Minibinder variants against an HTH asnC-type domain-containing protein

The target is a bacterial HTH asnC-type domain-containing protein.

Target sequence: MKLDKTDLKILEILQNNGRITNAELAQKIGISPPPALDRVRKLEKAGIIKKYAAIIDPQSVGIKMFAFVEVTLRIHGSRAVKDFLEAALKLEEVLECHHVTGDADFLLKIAVGNILIYEKLLLNKLLELPQIQHLKTLVVLSSPKIETAIAVNNNDESGSEKT

Starting binder sequence: RTLSFQATKKGSTLKAIVTEEAFVIDLNLDDRAGAKDNVRAFSVALRAWLASESDDSVVVDLDLDLLDN

This is the structural model for those sequences.
Amino acid sequence: MKLDKTDLKILEILQNNGRITNAELAQKIGISPPPALDRVRKLEKAGIIKKYAAIIDPQSVGIKMFAFVEVTLRIHGSRAVKDFLEAALKLEEVLECHHVTGDADFLLKIAVGNILIYEKLLLNKLLELPQIQHLKTLVVLSSPKIETAIAVNNNDESGSEKT
Amino acid sequence: RTLSFQATKKGSTLKAIVTEEAFVIDLNLDDRAGAKDNVRAFSVALRAWLASESDDSVVVDLDLDLLDN
Repeated sequence: MKLDKTDLKILEILQNNGRITNAELAQKIGISPPPALDRVRKLEKAGIIKKYAAIIDPQSVGIKMFAFVEVTLRIHGSRAVKDFLEAALKLEEVLECHHVTGDADFLLKIAVGNILIYEKLLLNKLLELPQIQHLKTLVVLSSPKIETAIAVNNNDESGSEKT
Repeated sequence: RTLSFQATKKGSTLKAIVTEEAFVIDLNLDDRAGAKDNVRAFSVALRAWLASESDDSVVVDLDLDLLDN
């Protein structure tokens, strides 16, 4: 599916306001409501819009600490990766799991209430993950910027050289 | 103030540096049971350090294979 400028504007708006009404969206993108809705439905059906979710304040729900965990596996074959992921992805404290380049194999983002809760997570859950050789925990001191919206502006360099 | 902690058991190691607002924990799982014992030893040191009113930095370096009782 090829995205046009209107589709890109819809994605920009929806990433910043997923509760916008179709009428307001249509007004902002300069078309009438029926074709605006049709475009949104097509983006959803194509899987370009994956889901809508609220973003909450972590401290308001007792999450006062984020950490990144660098994981190194003993074995780097596809079976070892699969075994590790099946276990790691079940942990609700794990918000992100990335297969990365460099000295580590995976980077996990973890949310917990404090260091004592993290110590219990280590003992009871992380050390039970299969194939782990090494874990390194880096606590998040602050998060000056967290942004979920992906820039989808009209400066698409893949198909144009119009200066 | 700082807690600098290190423990070793059966080839597994844990090194941690803890301050009032942050920590780094670096551990190796050469032996899973040994790694768990290192975490348990760290838990004891961490709880004592958190309860302490002293401004002094603390260094703990344990060889749990020598203390295996």

Nothing here is measured; every structure and every effect on binding is a prediction.

The first mutant is R32F. For this binder, the substitution is predicted to hinder binding. Arg32, in the binder's helix, hydrogen bonds to the backbone of target Leu127. Phenylalanine gives up that bond and rests against target Leu127 and Glu128 instead. An aromatic ring may be a poorer neighbour for the acidic glutamate than a flexible, positively charged chain.

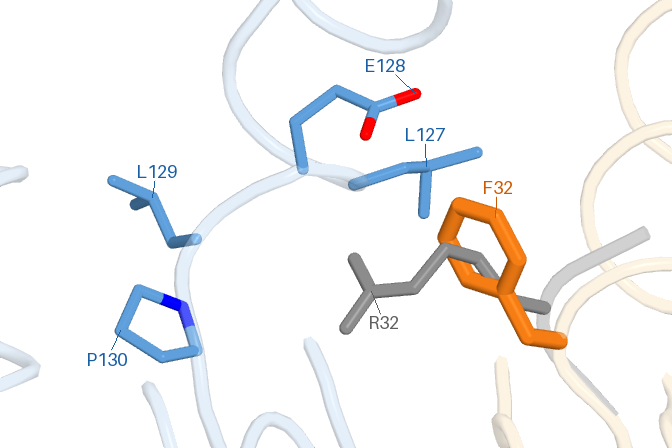
R32F beside target Leu127 and Glu128, with the old side chain in gray, the new one in orange and target residues in blue. Each close-up shows one of several predicted models, with close polar atoms joined by dashes; the description keeps to bonds found in a majority of the models.

In comparison to the starting design, the binder carrying L27W+N28S shows a large loss of predicted affinity. Both positions lie on the binder's third strand, which pairs with a target strand. Trp27 keeps the leucine's contacts with target Leu122, Leu127 and Leu135 and also reaches Ile132, while residue 28 only grazes the target in either form. The bulky ring may be hard to accommodate, but the two effects cannot be separated.

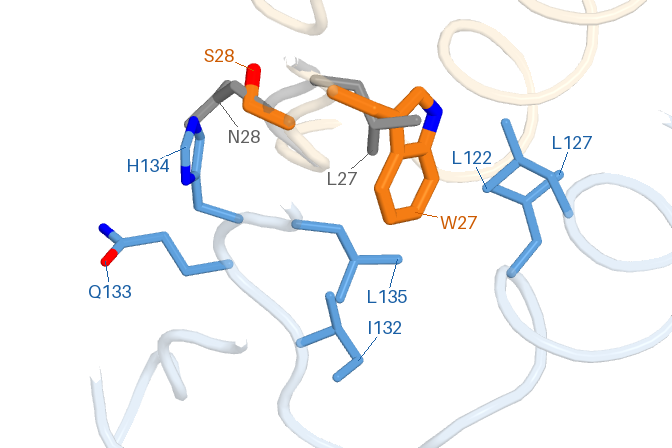
L27W+N28S with target Leu122, Leu127 and Ile132 through Leu135.

A quick pass on A22I+V24Y suggests that the pair hurts modelled binding. On the third strand, Ile22 touches target Leu141 just as alanine does. Tyr24 trades the valine's contact with target Leu138 for one with Lys136, and binder Asp26 shifts its packing from target Lys136 to His134. Losing the hydrophobic valine-leucine contact could be the cost, though neither substitution is tested alone.

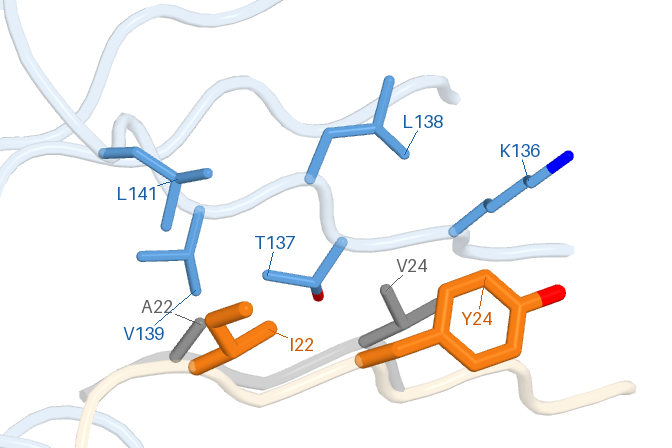
A22I+V24Y near target Lys136, Leu138 and Leu141.

Binding is next computed for I25R+L29T, and this mutant is predicted to bind far less strongly than the starting design. In that design, binder Ile25 lies against target Tyr118, and binder Leu29 against target Leu127, Ile132 and Gln133. The mutant has no reliable placement on the target. Putting charged and polar groups on this hydrophobic face of the strand is a plausible cause.

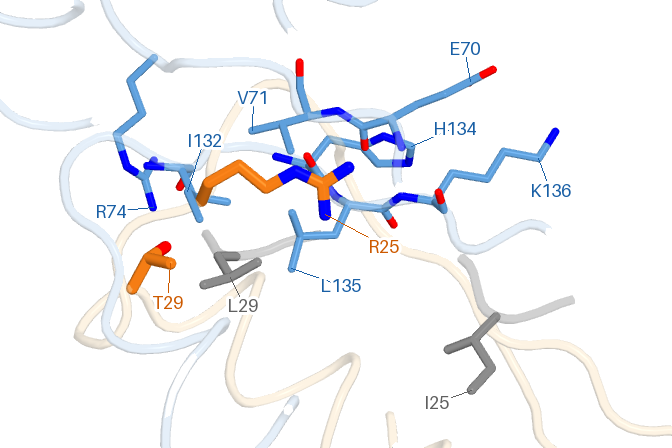
I25R+L29T laid onto the earlier design's pose, near target Glu70, Arg74, Ile132 and Leu135.

Swap in N28S+L29Q and the design ends up a much weaker binder in the prediction. Binder Asn28 only brushes target Gln133 and His134, whereas Leu29 sits among hydrophobic target side chains. With both replaced, the bound arrangement is uncertain. The polar glutamine is the likelier culprit on chemical grounds, but the serine may contribute.

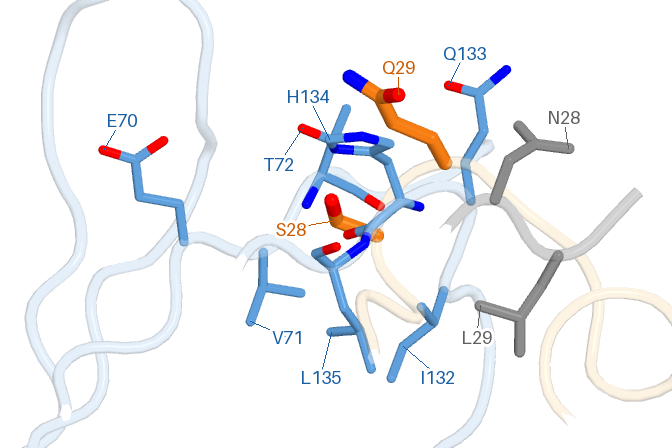
N28S+L29Q laid onto the earlier design's pose, near target Val71 and Ile132 through Leu135.

For this binder, R32W is expected to hinder binding. Like arginine, the tryptophan hydrogen bonds to the backbone of target Leu127, and it also leans on Glu128. Keeping that bond is evidently not enough. Both aromatic replacements remove a positive charge and add a rigid ring, and either feature could account for their showing.

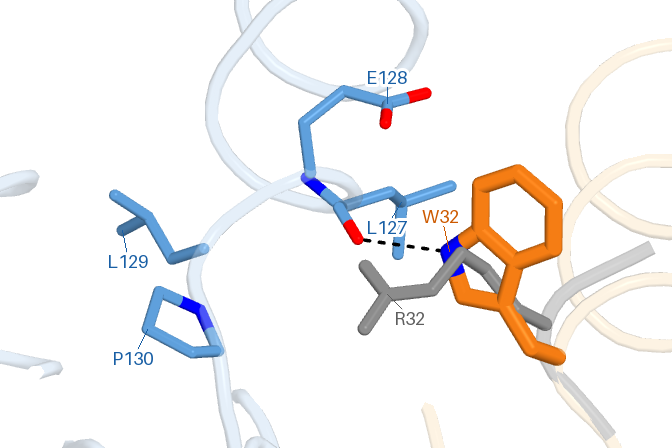
R32W beside target Leu127 through Pro130.

In comparison to the starting design, still the best so far, the A35Y mutant shows a loss of computed affinity. Ala35, in the binder's helix, hardly reaches target Leu127; tyrosine packs against it and hydrogen bonds to Glu128. Elsewhere, binder Phe23 gains a backbone bond to target Val139 but loses Met65 and Tyr118, binder Val18 loses target Ile115, and binder Arg32 approaches the like-charged target Arg74. The larger side chain seems to shift the whole binder.

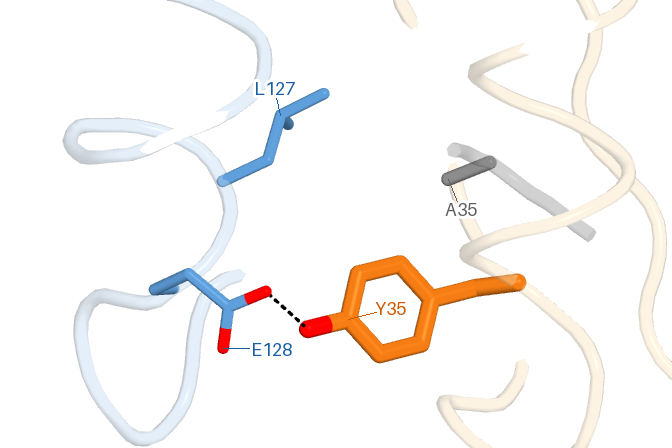
A35Y with target Leu127 and Glu128.

A quick pass on L27V suggests that it helps predicted binding. Valine retains the backbone hydrogen bond to target Leu135 and the contact with Leu122, but gives up packing against Leu127 and Leu135. Binder Leu29 and Val39 also lose touch with target Leu127, so the contacts do not explain the gain. Valine's preference for strands may steady the paired backbone. L27V is carried forward.

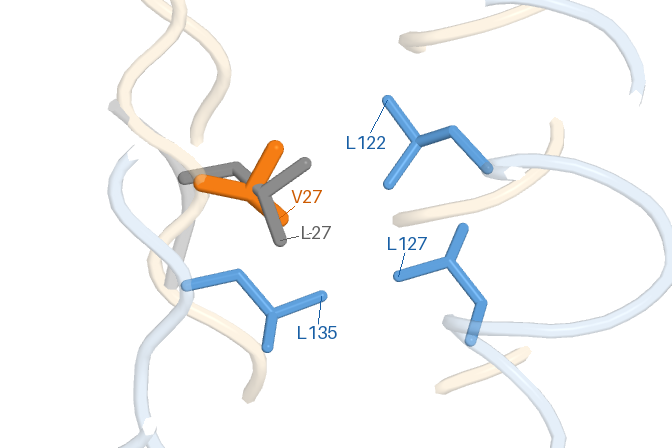
L27V with target Leu122, Leu127 and Leu135.

When V39R is assessed, its modelled binding is far weaker than that of the best design so far. Val39 faces from the binder's helix onto Leu122 and Leu123 of a target helix. With arginine there, no dependable complex emerges. A long, charged side chain probably cannot be buried against these leucines.

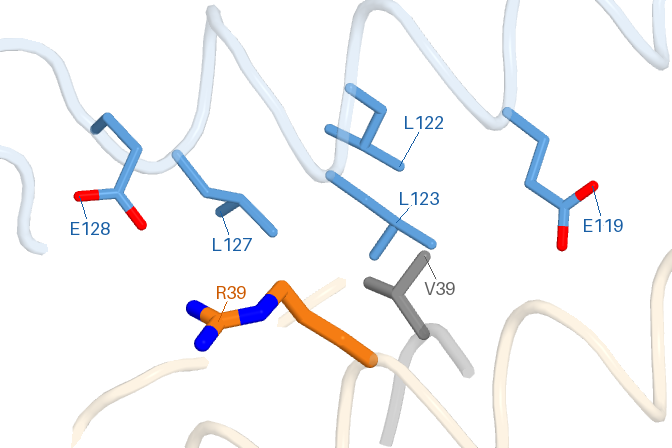
V39R near target Glu119, Leu122, Leu123 and Leu127.

Swap in L29V+F42W and the result is a stronger predicted binder. In the best design so far, binder Leu29 offers only a backbone hydrogen bond to target Gln133; valine keeps it and packs against Ile132 and Gln133. In the binder's helix, Phe42 scarcely meets target Glu119, whereas tryptophan lies against both Ile115 and Glu119. Binder Arg32 also gains a salt bridge to target Glu128. Either substitution could supply the benefit, and both are carried forward.

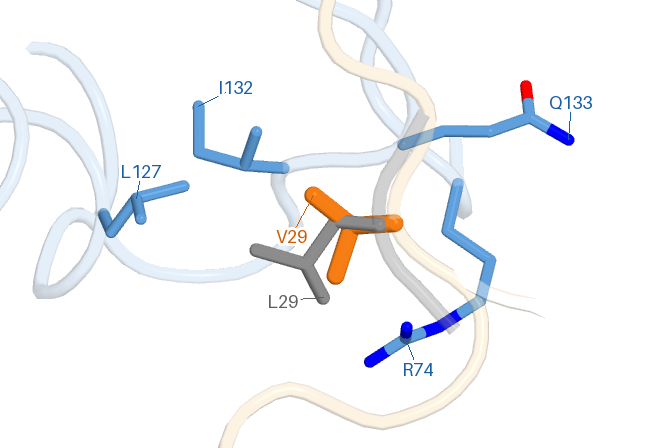
L29V with target Arg74, Leu127, Ile132 and Gln133.

For this binder, K36G+L50M is predicted to hinder binding severely. Binder Lys36 lies along target Leu123 and forms a salt bridge with Glu128, while binder Leu50, farther down the helix, meets target Leu116. The mutant cannot be placed with confidence. Glycine removes the charged side chain and may loosen the helix, though a cost from methionine is not excluded.

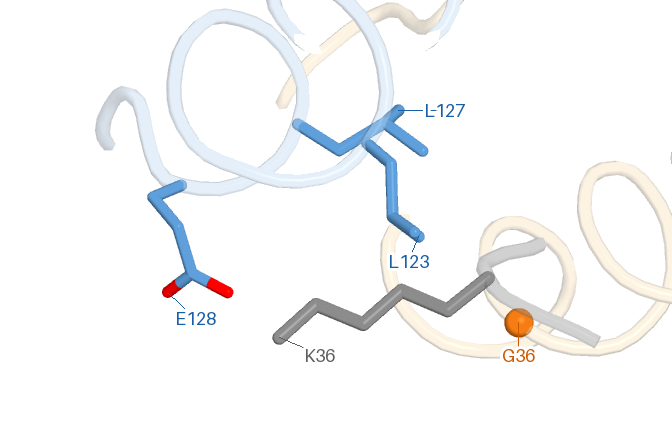
K36G laid onto the earlier design's pose, with target Leu123, Leu127 and Glu128.

In comparison to the best design so far, the binder carrying R32K shows essentially no change in predicted affinity. Arginine hydrogen bonds to the backbones of target Leu127 and Leu129 and pairs with Glu128; lysine only skims Leu127 and Glu128. Those specific bonds thus appear dispensable. Set beside the earlier aromatic mutants, this suggests that a flexible, positive side chain is sufficient. Arg32 stays.

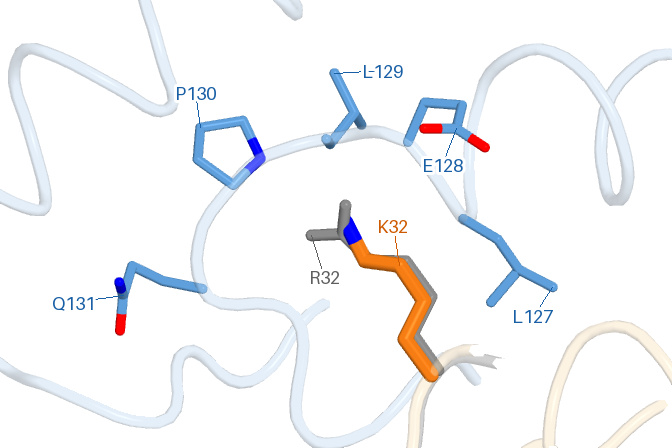
R32K beside target Leu127 through Gln131.

A quick pass on V29N suggests that it badly hurts computed binding. The valine packs against target Ile132 and Gln133, and the asparagine mutant finds no trustworthy bound position. Asparagine is similar in size but polar and less suited to a strand. This single substitution supports the idea that polarity at position 29 also harms the earlier threonine and glutamine mutants.

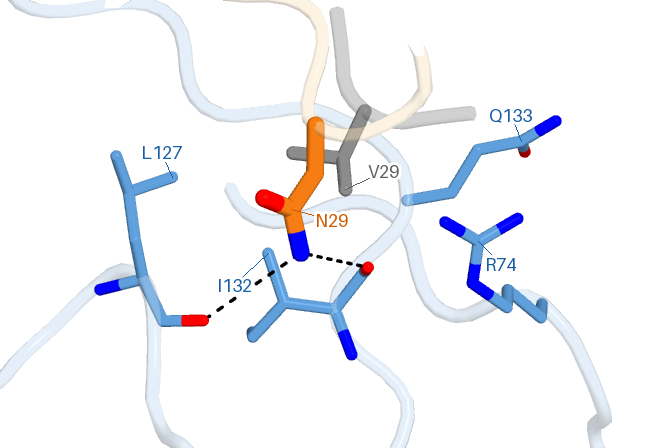
V29N with target Arg74, Leu127, Ile132 and Gln133.

Swap in A22G and the binder ends up stronger in the model. Alanine and glycine alike make only glancing contact from the third strand to target Val139 and Leu141, and the one other difference is that binder Val27 no longer packs against target Leu122. The contacts offer no explanation; extra backbone freedom might let the strand settle more comfortably. A22G is carried forward.

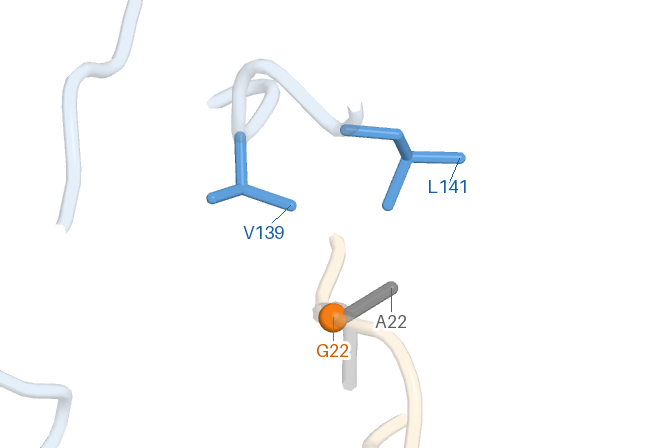
A22G near target Val139 and Leu141.

For this binder, I25V is expected to hinder binding greatly. Binder Ile25 pairs its backbone with target Thr137 and sets its side chain against Tyr118. Valine is only one carbon smaller and also favors strands, yet the complex becomes uncertain. The isoleucine's full reach may be needed to fill the space beside the tyrosine.

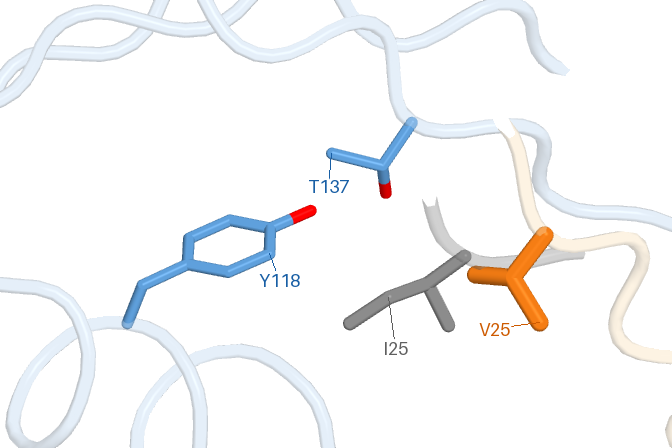
I25V with target Tyr118 and Thr137.

In comparison to the best design so far, the G34S mutant shows a large drop in modelled affinity. Gly34, in the binder's helix, makes no consistent contact with the target, and the serine version has no convincing docked position. Contacts cannot account for this. The binder's own fold may need glycine's small size or backbone freedom here.

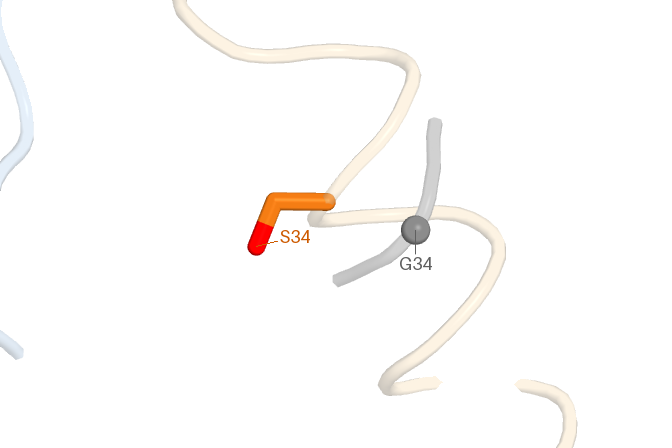
G34S laid onto the earlier design's pose, with no target residue close enough to draw.

A quick pass on A35R points to much poorer predicted binding. In the best design so far, binder Ala35 sits against target Leu127, and arginine leaves the binding mode unresolved. As tyrosine is also unfavorable here, the position probably has room only for something small, despite the possible attraction of nearby target Glu128.

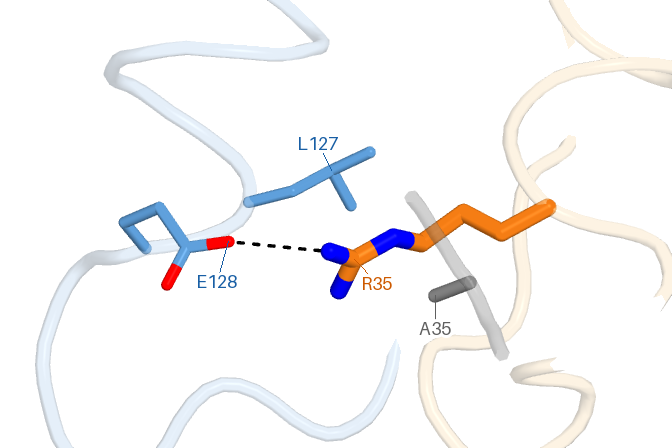
A35R with target Leu127 and Glu128.

Binding is assessed for V39A, and the mutant is computed to bind far less strongly than the best design so far. Binder Val39 contacts target Glu119, Leu122 and Leu123; with alanine, no well-defined complex is predicted. Trimming the side chain likely leaves a gap between the helices. Together with V39R, this argues for a medium-sized hydrophobic residue.

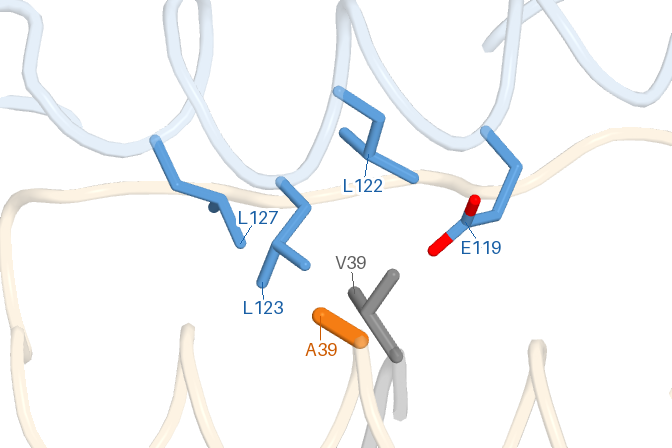
V39A laid onto the earlier design's pose, with target Glu119, Leu122, Leu123 and Leu127.

The best design overall carries A22G+L27V+L29V+F42W. It is predicted to bind far better than the starting design, and its interface is modelled with confidence.

Final binder sequence: RTLSFQATKKGSTLKAIVTEEGFVIDVNVDDRAGAKDNVRAWSVALRAWLASESDDSVVVDLDLDLLDN

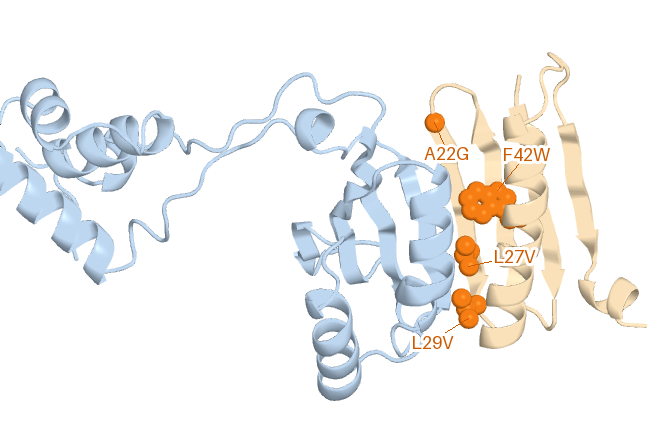
The whole final complex, with the target in pale blue, the binder in pale orange and side chains that differ from the start as orange spheres.

The predictions favor a binder that pairs a strand with the target's Gln133 to Val139 stretch, through the backbones of binder residues 23, 25, 27 and 29. Binder Phe23 covers target Met65, Ile115 and Tyr118, and position 25 does much better with isoleucine than valine beside that same tyrosine. Compact, hydrophobic valines suit positions 27 and 29, although the gain at 29 is seen only together with Trp42. Glycine is preferred to alanine at 22.

They also favor a helix laid along target Ile115 to Glu128, with a small alanine at binder position 35, valine at 39, and arginine or lysine at 32. Binder Trp42, Leu46 and Leu50 cover the patch at target Ile115 and Leu116, while binder Lys36 and Arg47 form salt bridges with target Glu128 and Glu119, respectively; none of these is tested on its own.

In the binder, the predictions argue against polar residues at 29, aromatic rings at 32, large side chains at 35, shrinking residue 25 or 39, a charge at 39, and serine in place of Gly34. They reward side chains sized to their space, and added contacts alone are a poor guide to a better design.